A surface that mixes small hydroxyl groups with nonpolar side chains poses a double problem: a binder must cover the greasy parts while replacing the hydrogen bonds that the polar parts made with water. The site here was such a surface, a patch of helix and loops on an IS630 family transposase from Alphaproteobacteria, and the binder was a nanobody.

The target sequence, possibly a single domain of the protein: MRDALRTAAEAHPGKRIRLFFQDEARVGQKGRTCHRWWIKGQRPPGLCDRRFDWTYIFAAVEPATGAEFALILPTVSTVTMNLFLTDFAKTLGPDEHVVMVLDGAGWHGSTAMTVPDNITLVPLPPYSPECNPVERIWLYLRERSLSLQLWSDQAEIVQACCDAWNALAADIGRITSLCLYPWIKEVIS

The starting nanobody: EVQLVESGGGLVQPGGSLTLSCAASGFTFSNYDMAWYRQAPGKKRELVAGVFTTGTTVYMDSVKGRFTISRDNAKNSVYLQMNSLRAEDTAVYYCAAGDTYDPGGFYWGQGTLVTVSS

All structures were computed, and every effect on binding was a prediction drawn from the modelled interface, with nothing measured. Numbering ran sequentially along each chain rather than by an antibody scheme.

At the start, the binder's CDR1 met target T75, S77 and V79, its CDR2 covered target P74, T80 and L83, and its CDR3 reached target T75, V76, T78, W107 and A112. Each design was compared with the reference, meaning the best design so far.

The first design set P103G, in CDR3, against the starting nanobody, and the predicted advantage lay heavily with the reference. The proline had rested against target V76 and W107 while its backbone hydrogen-bonded to target T78. With glycine, no reliable binding pose emerged, probably because the loop lost both a nonpolar ring and its stiffness.

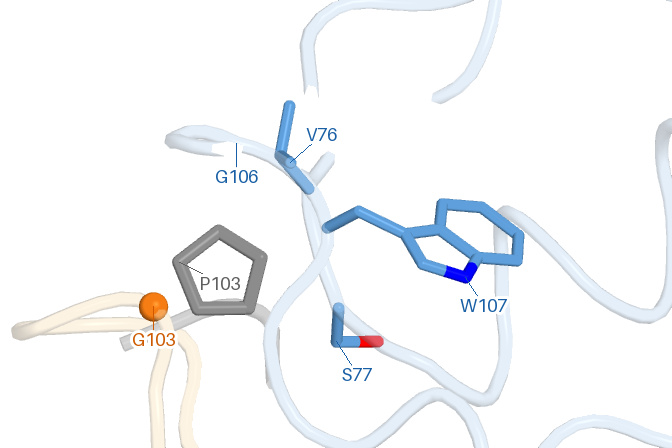
P103G is shown near target V76, S77 and W107, with the old side chain gray, the new one orange and target residues blue. Throughout, dashed lines are the polar contacts of just the one model drawn; the description keeps to bonds found in a majority of the models.

Next came G105E, which was predicted to do essentially nothing to binding. Neither glycine nor glutamate kept up contact with the target from this CDR3 position, so the new charge had no evident partner.

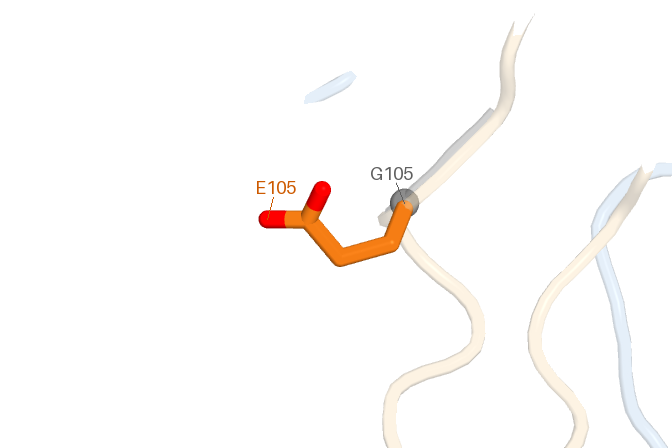
G105E is shown with no target residue near enough to draw.

Judged against the reference, the D33E design's predicted hold was far looser. This CDR1 aspartate had hydrogen-bonded to target T75 and S77 and touched target V79, but the variant could not be placed with confidence. Glutamate kept the charge, suggesting that its extra methylene carried the carboxylate out of position.

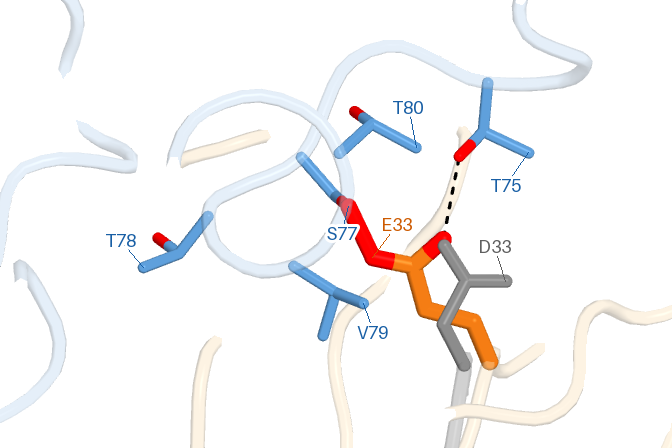
D33E is shown with target T75, S77 and V79.

With F52Y in place, the binder was expected to bind much more loosely. The CDR2 phenylalanine had lain against target P74 and T80, and tyrosine left the pose uncertain. The added hydroxyl may have lacked room or a hydrogen-bond partner.

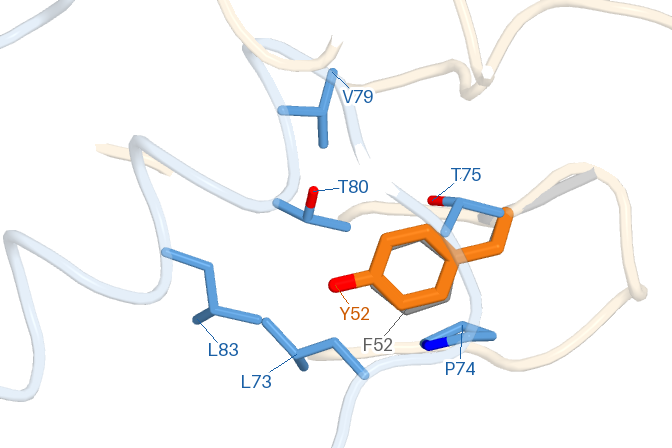
F52Y is laid onto the earlier pose beside target P74, V79 and T80.

Between D33H and the reference, the prediction strongly favored the reference. No dependable pose remained, plausibly because a bulkier, mostly neutral ring could not reproduce the aspartate's hydrogen bonds to target T75 and S77.

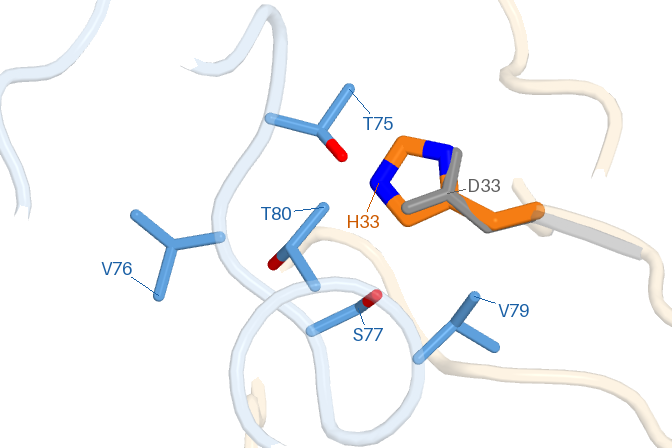
D33H is overlaid on the earlier pose near target T75, S77 and V79.

For T56L, the computed call was enhanced binding. Threonine at this CDR2 position had made no lasting contact, whereas leucine reached target P74. A proline ring offers a hydrocarbon face, and covering it with a longer nonpolar side chain likely supplied the gain. This design became the reference.

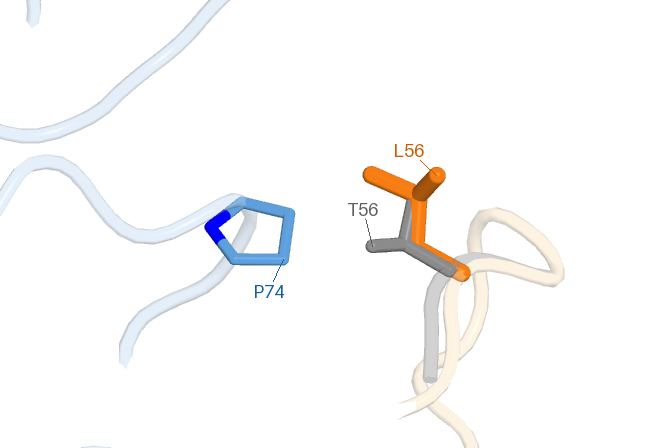
T56L is shown beside target P74.

Against that new reference, the F106A design's modelled grip was firmer. The CDR3 phenylalanine had touched target T78, V79 and A112, and alanine kept only T78. Meanwhile, binder W108 moved from target T114 to A112, and binder R45 picked up target T114. Removing the ring may have let the framework settle more comfortably. The mutation was carried forward.

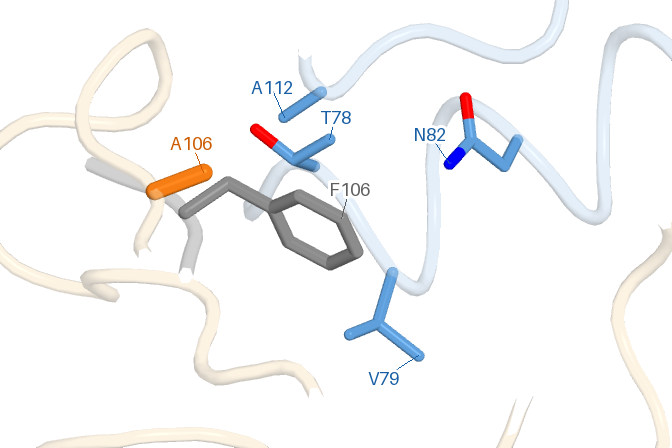
F106A is shown with target T78, V79, N82 and A112.

Once G98A was added, the binder was predicted to bind more tightly. Both glycine and alanine only grazed target S77, T78 and V79. Binder R45 lost its contact with target T114, and binder P103 its backbone-to-backbone hydrogen bond with target T78, so the contacts did not explain the gain. Alanine perhaps steadied the base of CDR3. The reference now carried T56L, F106A and G98A.

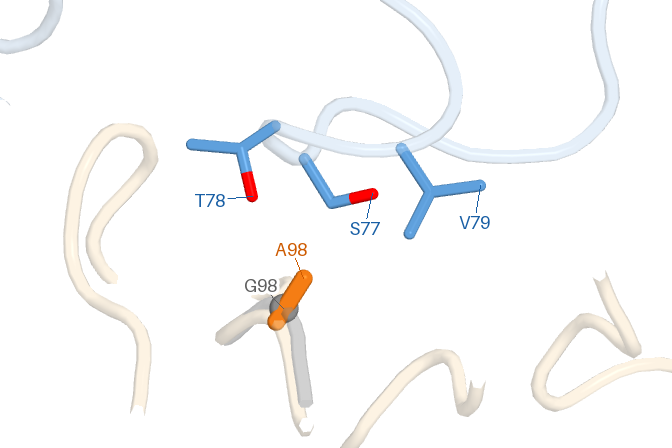
G98A is shown with target S77, T78 and V79.

Y101N versus the reference was a predicted tie. Neither the aromatic ring nor the small amide engaged the target consistently from this part of CDR3, and the tyrosine stayed.

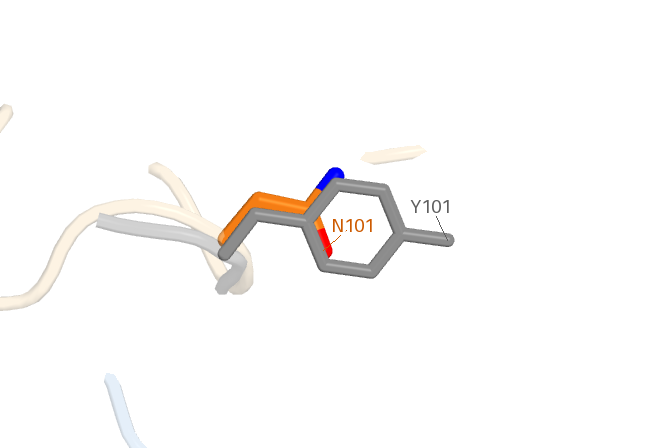
Y101N is shown with no target residue within drawing range.

The next design, T54W, was predicted to reduce binding sharply. The CDR2 threonine had just brushed target P74, while tryptophan pressed against target P74 and T75. However, binder L56 lost target P74, and binder D33 lost its packing against target S77. The large indole seemed to win its contacts at the expense of more useful ones.

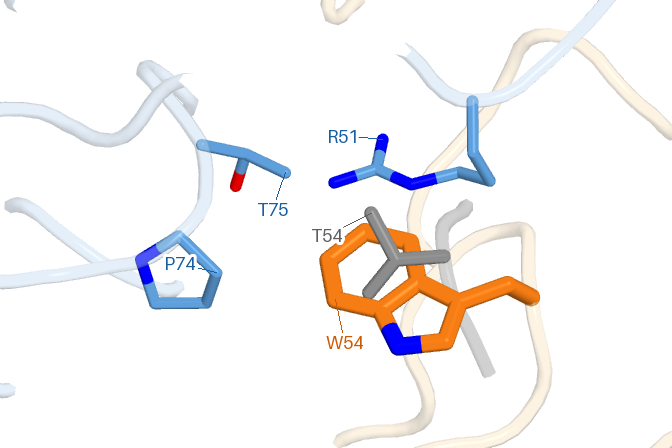
T54W is shown with target R51, P74 and T75.

Beside the reference, the P103F design had a far weaker computed hold. Proline's fit against target V76 and W107 gave way to an unreliable pose. Since both glycine and a large hydrophobe fared badly here, proline's compact shape and constrained backbone probably mattered more than greasiness alone.

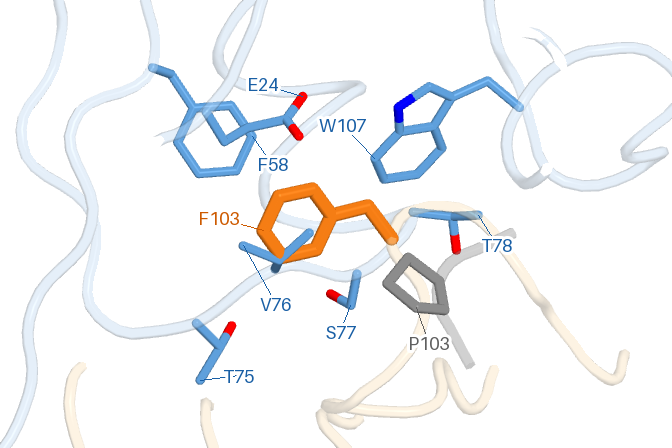
P103F is laid onto the earlier pose near target V76, T78 and W107.

Carrying D33Q, the binder was expected to attach far more loosely. The aspartate's hydrogen bonds to target T75 and S77 had no trustworthy counterpart, because the complex became uncertain. Glutamine can form hydrogen bonds, but a longer, neutral group apparently did not suit this spot.

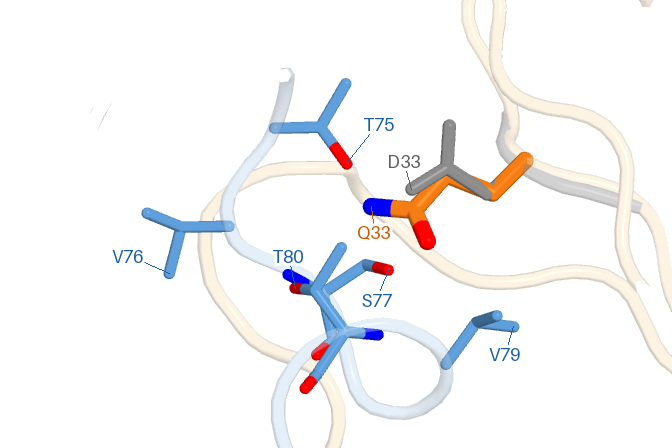
D33Q is overlaid on the earlier pose with target T75, S77 and V79.

F52L and the reference came out about level in predicted binding. Leucine touched the same target residues as phenylalanine, P74, V79 and T80, while binder Y37 shifted from target T114 to A112 and binder T54 settled against target P74. An aromatic ring thus seemed dispensable here. The reference was unchanged.

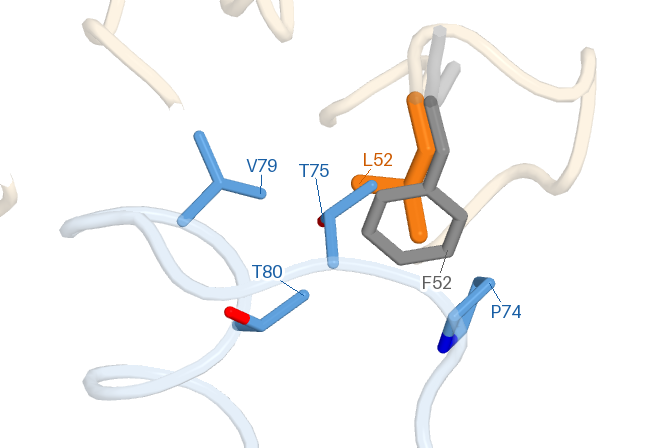
F52L is shown with target P74, T75, V79 and T80.

The call for D99Y was a large drop in predicted binding. Aspartate and tyrosine alike only skimmed target V76 and S77 from this CDR3 position, leaving the loss unexplained by contacts. An effect on the shape of the loop was one possibility.

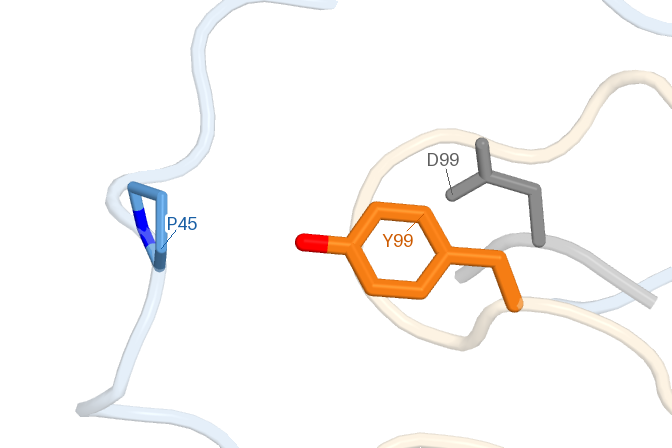
D99Y is shown with target P45.

Compared with the reference, the L56N design's modelled hold was much looser. Leucine had covered target P74, whereas asparagine made no persistent contact. Like the original threonine, this polar side chain left the proline ring unengaged, supporting the idea that nonpolar contact was what counted here.

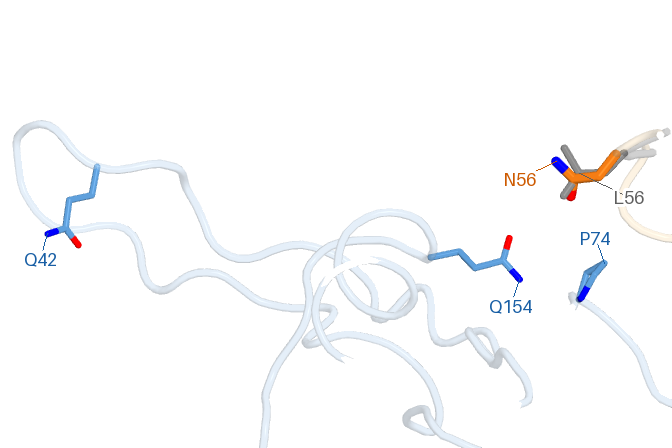
L56N is shown with target Q42, P74 and Q154.

With D33S introduced, the binder was predicted to bind far more weakly. Where aspartate had bridged target T75 and S77, serine gave no convincing pose, perhaps because one short, neutral hydroxyl could not serve both partners. Taken with glutamate, histidine and glutamine, this suggested that both the length and the carboxylate of aspartate mattered.

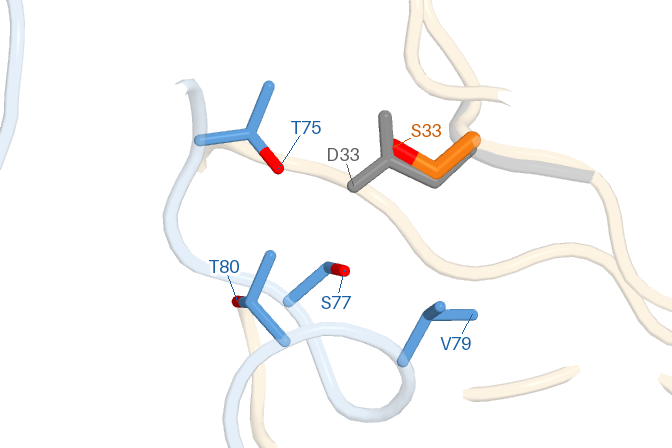
D33S is laid onto the earlier pose near target T75, S77 and V79.

Setting F52V against the reference gave a computed draw. Valine gave up the ring's contacts with target P74, V79 and T80 and touched target T75 instead. Binder Y37 traded target T114 for A112, hydrogen-bonding to its backbone, and binder L47 reached target N82, which may have compensated. The phenylalanine was kept.

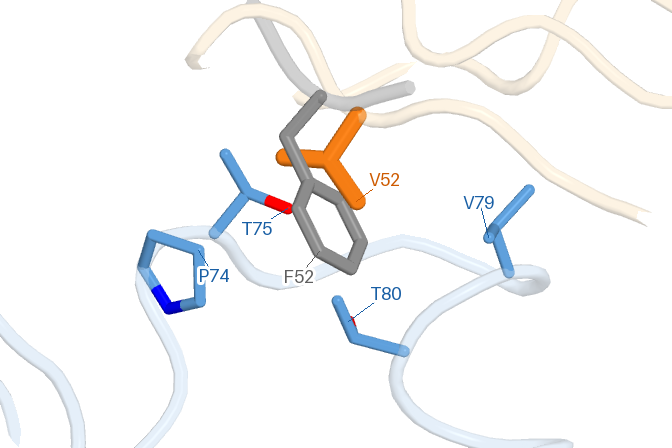
F52V is shown with target P74, T75, V79 and T80.

The best design overall carried T56L, G98A and F106A. It was predicted to bind far better than the starting nanobody, and its interface was modelled with confidence.

The final nanobody: EVQLVESGGGLVQPGGSLTLSCAASGFTFSNYDMAWYRQAPGKKRELVAGVFTTGLTVYMDSVKGRFTISRDNAKNSVYLQMNSLRAEDTAVYYCAAADTYDPGGAYWGQGTLVTVSS

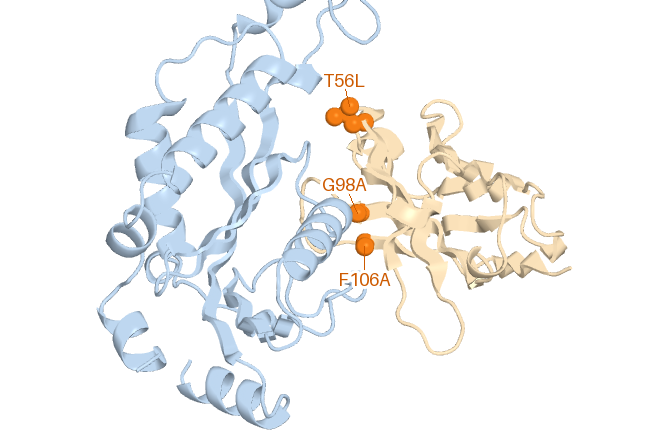
The whole final complex is shown with the target pale blue, the binder pale orange and the side chains that differ from the start as orange spheres.

On this target, the predictions favored two anchors in the binder: an aspartate at 33, hydrogen-bonding to target T75 and S77, and a proline at 103, resting against target V76 and W107. Every replacement tried at either left the pose uncertain. Near target P74 they favored nonpolar side chains, with leucine at binder position 56 and phenylalanine, leucine or valine at 52. In CDR3, alanine was preferred to glycine at 98 and to phenylalanine at 106, while 101 and 105 each tolerated the polar substitution tried. The framework also took part, with binder Y37 hydrogen-bonding to target N82 and binder K44 and D61 forming salt bridges with target D117 and K90, though no mutation tested these contacts. Besides changes to the anchors, the predictions argued against tyrosine at binder positions 52 and 99, tryptophan at 54, and a short polar side chain at 56.